A tyrosine set among leucines and an isoleucine is the most distinctive residue of this site on a RepB family protein from Lactococcus lactis. Its helix also bears acidic side chains, and a polar loop lies at the other end of the site.

Target sequence: MSKNVKTIKELADELGTNKTRISRIINKNSISTQKIKNKIVLEDNSVSLIRQYFKNETQQCLALQDKKLLEEYKAEINDLKALKMPSQDTKEEQANRVNRKRN

Starting minibinder, 77 residues: SMLKIKIKILKIIVSILQFFIKILERLIKKTKSKSTYYKIRYIKYLIKRIKSHLQYFIKELEKDLKMEEEEEKKKNQ

The predicted pose of the binder on its target:
Amino acid sequence: MSKNVKTIKELADELGTNKTRISRIINKNSISTQKIKNKIVLEDNSVSLIRQYFKNETQQCLALQDKKLLEEYKAEINDLKALKMPSQDTKEEQANRVNRKRN
Amino acid sequence: SMLKIKIKILKIIVSILQFFIKILERLIKKTKSKSTYYKIRYIKYLIKRIKSHLQYFIKELEKDLKMEEEEEKKKNQ
Repeated sequence: MSKNVKTIKELADELGTNKTRISRIINKNSISTQKIKNKIVLEDNSVSLIRQYFKNETQQCLALQDKKLLEEYKAEINDLKALKMPSQDTKEEQANRVNRKRN
Repeated sequence: SMLKIKIKILKIIVSILQFFIKILERLIKKTKSKSTYYKIRYIKYLIKRIKSHLQYFIKELEKDLKMEEEEEKKKNQ
């Protein structure tokens, strides 16, 4: 029998997030809750599940952002390898040389 | 509100990171060395990632602030 309970607000403050995010995790994953004196309280096993799902959701969102930035970085590196070094004057000068080289 | 102050501080940090990103972009235009050029691009990428993480946390705190403000309106009604 668990003697340690937390409210949704207490858990949200612990995780550095808002109550709406915790409530959504509870509903999405059908996590059990109890109601004591018109307050929703969470037992230790429910708290552990919510921590696990919150950590995974945060990690997934950050990983998607990191992957997007990594792909942008890789694309920039590949473009620069094809040009060897970016130079606006060099690119314009090369085009002029081709146009005037023989005619 | 404590949430408002925390959000303001994080936004200031994001602005400082954006300023450093712009400095690195200018250094990229001036460098002639391939090795230095790639190193500066990697540092820029790392700073962008940190900025992106902070922007995620700012969005989460703004949701909490909105919910707090809505709860306060319901109390006054």

The binder's second helix lay along this surface, reaching from the target's Lys84, past that tyrosine, Tyr73, to the loop around Asn18. Each step below mutated the binder and was compared with the running best, initially the starting design. All structures and outcomes were computed by a model, and none was tested experimentally.

## Step 1: Y37F/R49D

The binder's Tyr37 rested on target Leu80, and its Arg49 lay against target Asp66 and Leu69. With Y37F/R49D, predicted affinity fell sharply. The model could not place the variant reliably, leaving no new contacts to inspect. An aspartate facing the target's Asp66 would plausibly be repelled, although the loss of the tyrosine hydroxyl may also have mattered.

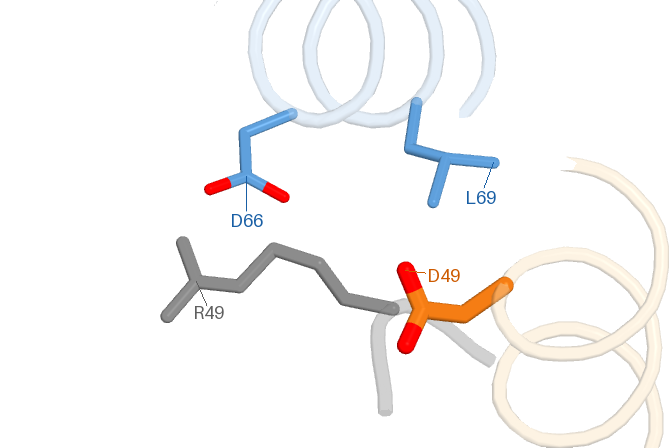
R49D beside target Asp66 and Leu69, with the old side chain in gray, the new one in orange and target residues in blue. These views use one predicted model apiece and draw its polar contacts as dashes; only those that persist from model to model count as bonds in the text.

## Step 2: Y42H/K63R

Tyr42 of the binder packed against target Tyr73, while Lys63 sat near a like charge, target Arg24. Predicted affinity was lower for Y42H/K63R. His42 kept the packing and added a hydrogen bond to Tyr73, and Arg63 only grazed target Asn18. Elsewhere, binder residues 37 and 38 gained contacts, but Arg41 lost target Ile77 and Leu80. An extra hydrogen bond evidently did not guarantee a better design.

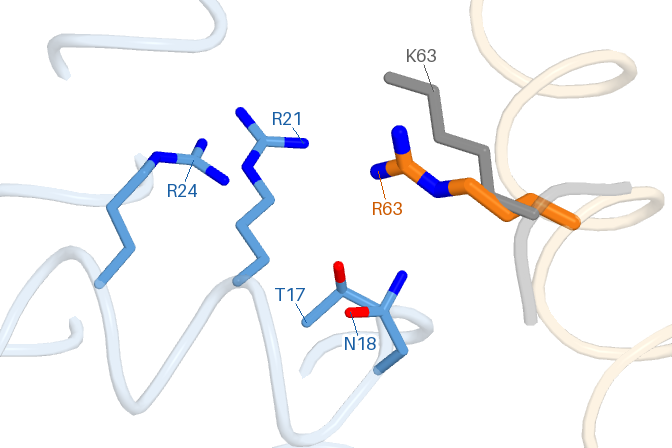
K63R near target Thr17, Asn18, Arg21 and Arg24.

## Step 3: Y56E

The binder's Tyr56 lay across target Thr58, Cys61 and Leu62 and hydrogen-bonded to target Arg21. Y56E brought a large fall in predicted affinity, and no dependable binding position emerged. Glutamate might have paired with the arginine, but it probably could not replace a broad ring covering mostly nonpolar surface.

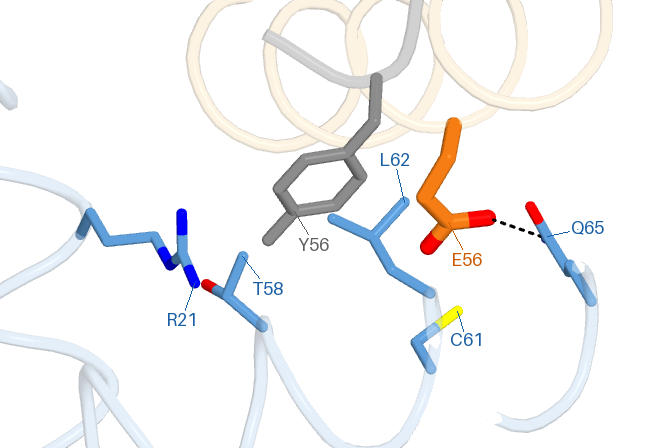
Y56E among target Arg21, Thr58, Cys61, Leu62 and Gln65.

## Step 4: R41L/F57Y

Arg41 of the binder packed against target Glu76, Ile77 and Leu80, forming a salt bridge with the glutamate. Its Phe57 just brushed target Leu62. Predicted affinity rose with R41L/F57Y, which became the running best.

Leu41 settled against target Tyr73 and Glu76, while Tyr57 had no lasting contact. The binder's Tyr38, Lys48 and Glu68 also gained contacts with target Leu80, Leu69 and Thr20, respectively. A shorter, uncharged residue at 41 may have let the helix seat better, but neither mutation was tried alone.

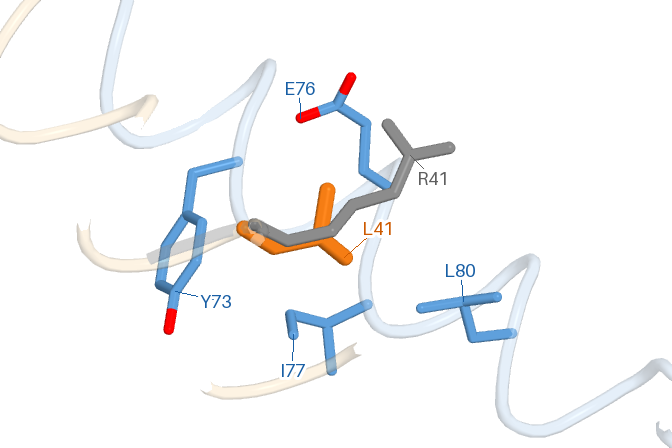
R41L by target Tyr73, Glu76, Ile77 and Leu80, with the old binder laid onto the new pose.

## Step 5: K48H/K63N

The binder's Lys48 touched target Leu69, and its Lys63 pressed against the similarly charged target Arg24. K48H/K63N gave a much lower predicted affinity. His48 still touched Leu69, Asn63 met target Asn18, and the binder shifted. Its Glu60 switched salt-bridge partners from target Arg24 to Arg21, and its Asp64 lost contacts with target Asn18 and Thr20. With contacts both gained and lost, the size of the fall had no clear explanation.

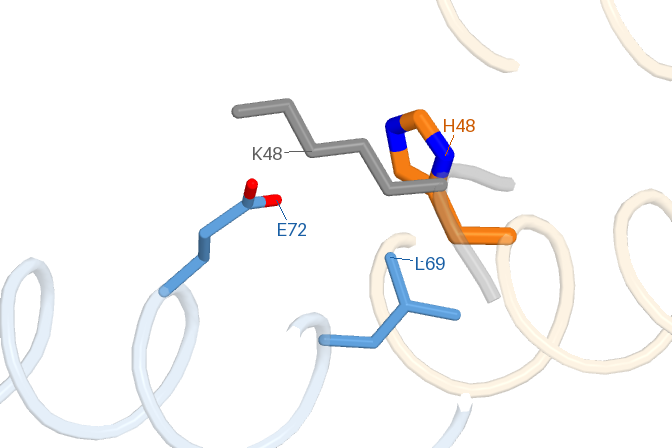
K48H next to target Leu69 and Glu72.

## Step 6: Y45F/D64Q

Tyr45 of the binder sat on target Leu69, Leu70 and Tyr73. Its Asp64 hydrogen-bonded to target Asn18, touched Thr20 and formed salt bridges with Arg21 and Arg24. Predicted affinity was higher with Y45F/D64Q, and both mutations were carried forward.

Phe45 kept all three partners, consistent with a greasy patch that needed no hydroxyl. The binder shifted, and Gln64 lay on target Thr17 and hydrogen-bonded to target Asp13, a partner an aspartate would tend to repel. Binder Tyr56 and Glu60 engaged target Arg21, and Lys63 left target Arg24. Similar rearrangements had accompanied the fall in step 5, so they alone could not explain the rise, and neither mutation could take sole credit.

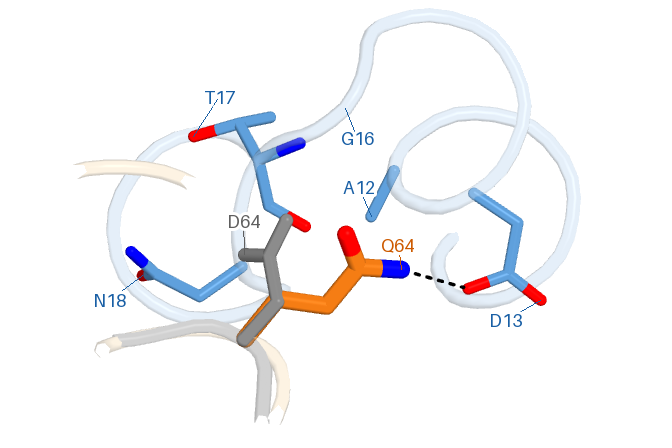
D64Q by target Asp13, Gly16, Thr17 and Asn18, with the old binder laid onto the new pose.

## Step 7: Y38R/R49E

The binder's Tyr38 covered target Ile77 and Leu80, and its Arg49 now formed a salt bridge with target Asp66. Predicted affinity fell on introducing Y38R/R49E. Arg38 retained only Leu80, and Glu49 placed a negative charge beside Asp66. Turning attraction into repulsion was the likelier cause, though reduced packing at 38 could have contributed.

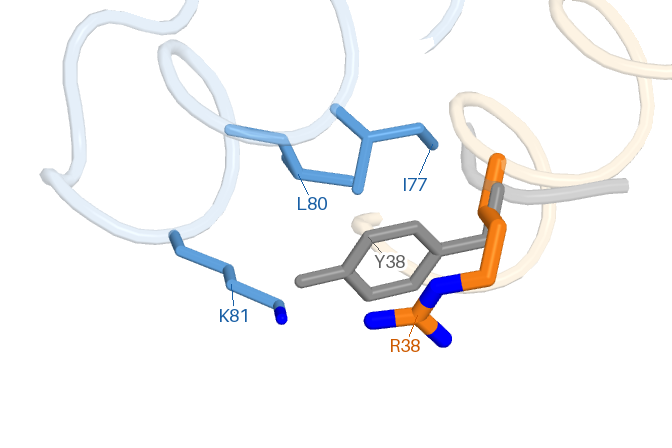
Y38R near target Ile77, Leu80 and Lys81.

## Step 8: R49Y

R49Y alone replaced the binder arginine that packed against and paired with target Asp66. The result was a steep fall in predicted affinity. Tyr49 still touched Asp66 but could form no salt bridge, and distant contacts with target Thr20 and Lys9 disappeared too. Since even a neutral replacement was costly, the arginine's positive charge probably mattered in its own right.

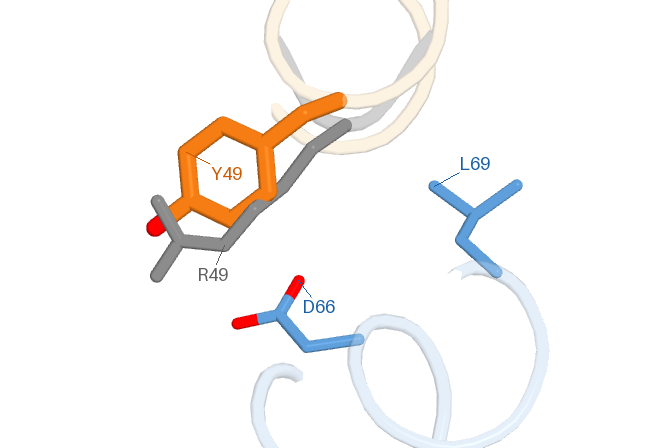
R49Y facing target Asp66 and Leu69.

## Step 9: M67E

The binder's Met67 leaned on target Asn18 and Thr20. With M67E, predicted affinity rose, making this the new running best. Glu67 packed against target Asn18 and Lys19 and hydrogen-bonded to the backbone of Lys19 and Thr20, as well as to the Thr20 side chain. Binder Lys63 and Gln64 also came to rest on Asn18.

Target Lys19 and Thr20 lay at the start of a helix, where backbone NH groups typically lack partners. A carboxylate can cap such groups far better than methionine, which probably explained the gain.

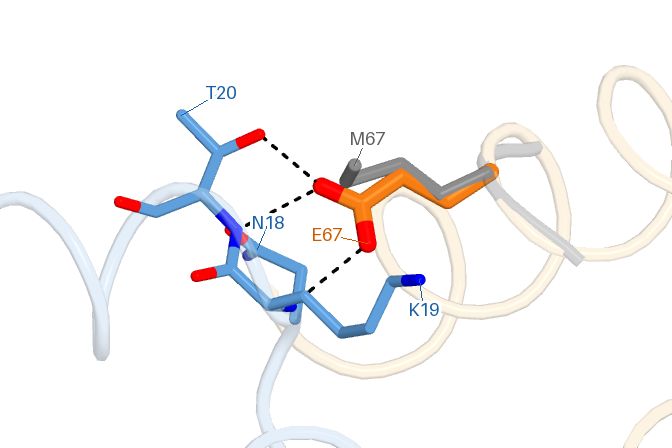
M67E at target Asn18, Lys19 and Thr20.

## Step 10: K63V/E68R

Lys63 of the binder touched target Asn18, while Glu68 formed a salt bridge with target Lys9 but sat close to target Asp13. K63V/E68R left predicted affinity about the same and was not adopted. Val63 kept the Asn18 contact, and Arg68 paired with Asp13 while approaching Lys9. Either charge at 68 thus met one attraction and one repulsion, which may have balanced out.

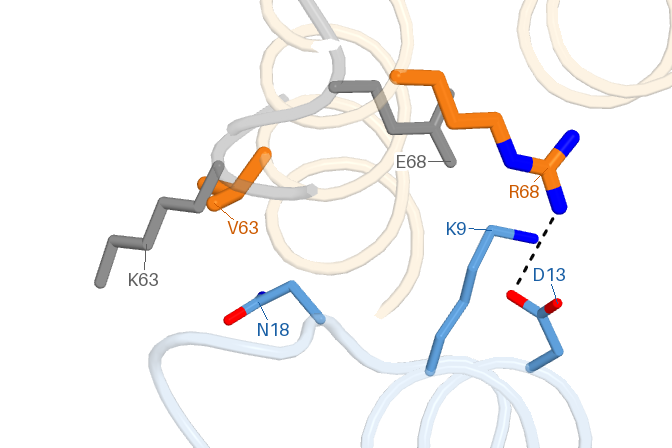
E68R and K63V with target Lys9, Asp13 and Asn18.

## Step 11: K48R/E71V

The binder's Lys48 lay on target Leu69, and its Glu71 paired with target Lys19. Predicted affinity hardly moved with K48R/E71V, so the running best stood. Arg48 kept Leu69 and added a salt bridge to target Glu72, whereas Val71 had no persistent partner. One salt bridge may have offset the other, or both may have been worth little.

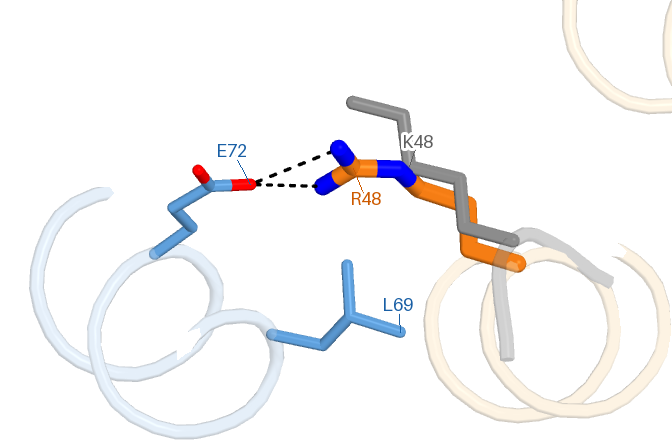
K48R beside target Leu69 and Glu72.

## Step 12: L61Y

L61Y replaced a binder leucine that rested against target Gly16. Predicted affinity was essentially unchanged, and the leucine stayed. Tyr61 touched the same glycine and nothing more, suggesting that this part of the loop had room for a ring but little to offer it.

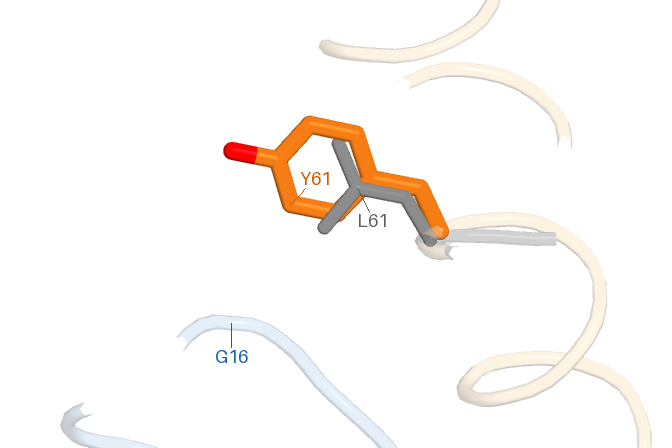
L61Y against target Gly16.

## Step 13: K44S/Q64L

Lys44 of the binder formed a salt bridge with target Glu76. Its Gln64 hydrogen-bonded to target Asp13 and packed against target Thr17 and Asn18. For K44S/Q64L, predicted affinity was far lower, and the model found no trustworthy arrangement of the complex. Serine lacks the charge to pair with Glu76, and leucine cannot hydrogen-bond to Asp13, so either loss, or both, could have been responsible.

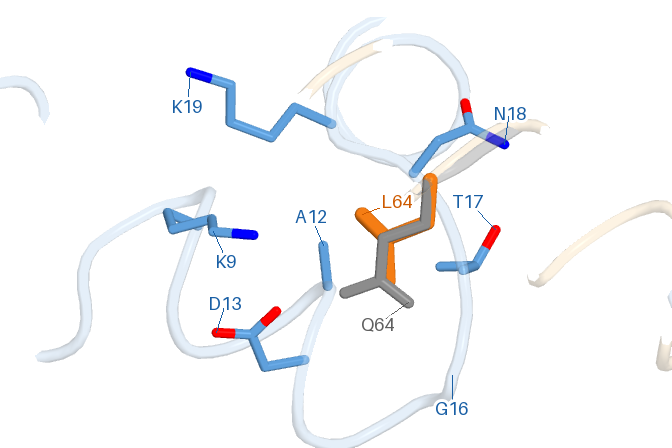
Q64L near target Asp13, Thr17 and Asn18, with the variant laid onto the earlier design's pose.

## Step 14: Y38E

Y38E exchanged the binder ring lying on target Ile77 and Leu80 for an acid. Predicted affinity held roughly level, and the mutation was set aside. Glu38 touched only Ile77, so the ring apparently contributed little. This strengthened the suspicion that R49E had driven the fall in step 7.

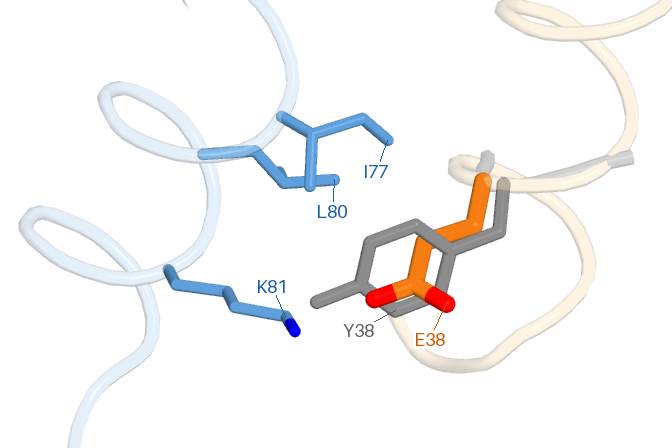
Y38E near target Ile77, Leu80 and Lys81.

## Step 15: K63N/E71M

The binder's Lys63 contacted target Asn18, and its Glu71 made a salt bridge with target Lys19. K63N/E71M made no appreciable difference to predicted affinity and was not kept. Asn63 preserved its contact, while Met71 only skimmed Lys19, implying that this salt bridge was dispensable. The tolerance of K63N also cast suspicion on K48H in step 5, although the surrounding design had since changed.

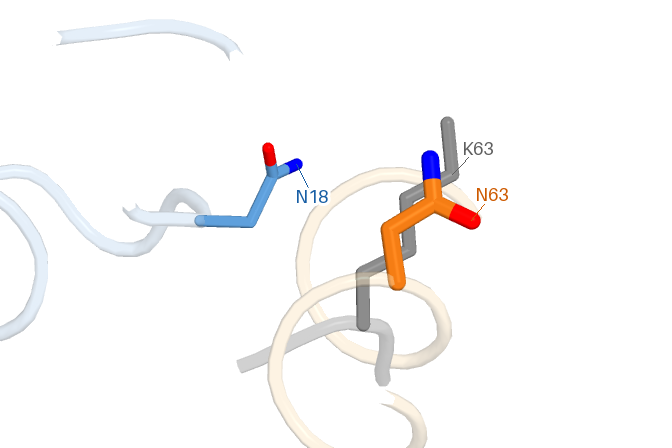
K63N next to target Asn18.

## Step 16: L41A

L41A trimmed the binder side chain that packed against target Tyr73 and Glu76. Predicted affinity stayed much as it was, and leucine was retained. Ala41 touched only Tyr73. If position 41 had helped in step 4, removing the arginine probably mattered more than adding leucine's bulk.

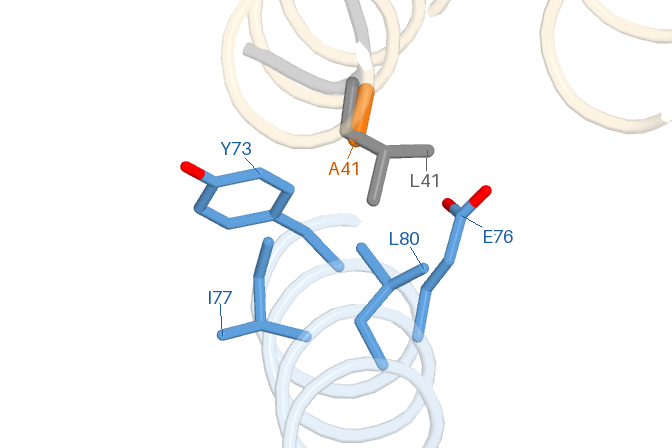
L41A with target Tyr73, Glu76, Ile77 and Leu80.

## Step 17: E68D

E68D shortened the binder acid that paired with target Lys9 and lay near target Asp13. Predicted affinity fell. Asp68 hydrogen-bonded to target Asn18 instead, and binder Tyr56, Glu60 and Leu61 lost links to target Arg21, Thr17 and Gly16, respectively. Because the long arginine had been tolerated here, reach seemed more important than charge, with the shorter side chain perhaps pulling its neighbors out of place.

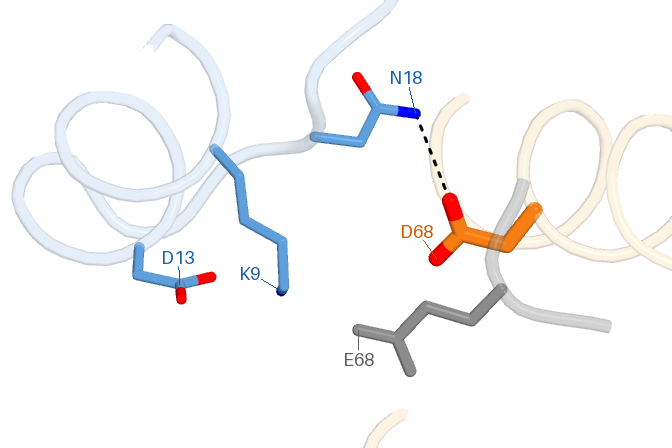
E68D among target Lys9, Asp13 and Asn18.

## What the target wants from a binder

The best design was the one from step 9, carrying R41L/Y45F/F57Y/D64Q/M67E. Its modelled interface was confident, and its predicted affinity was much higher than that of the starting design.

Final sequence: SMLKIKIKILKIIVSILQFFIKILERLIKKTKSKSTYYKILYIKFLIKRIKSHLQYYIKELEKQLKEEEEEEKKKNQ

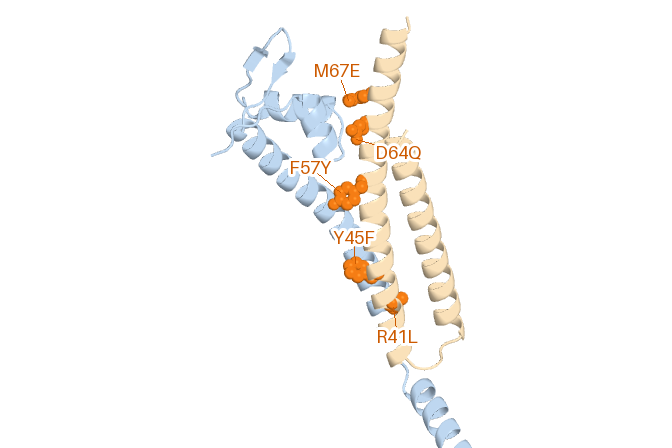
The final complex, with the target in pale blue, the binder in pale orange and side chains that differ from the start as orange spheres.

The predictions favor a helix that matches nonpolar patches with rings and polar patches with well-placed partners. The clearest preferences, each isolated by a single mutation, are binder Tyr56 over target Thr58, Cys61 and Leu62, Arg49 against target Asp66, and Glu67 capping the backbone of target Lys19 and Thr20. A long side chain at binder position 68 also appears preferable.

Paired mutations give weaker support for an aromatic ring at binder position 45 over target Leu69, Leu70 and Tyr73, and for keeping Tyr42, Lys44, a basic residue at 48 and the hydrogen-bonding Gln64. Binder Ser52, His53 and Glu60 made polar contacts but were never varied. Positions 38, 41, 61, 63 and 71 look more forgiving.

The predictions argue against an acid or a tyrosine at binder position 49, an acid in place of the ring at 56, shortening Glu68, and removing the polar groups at 44 and 64 together.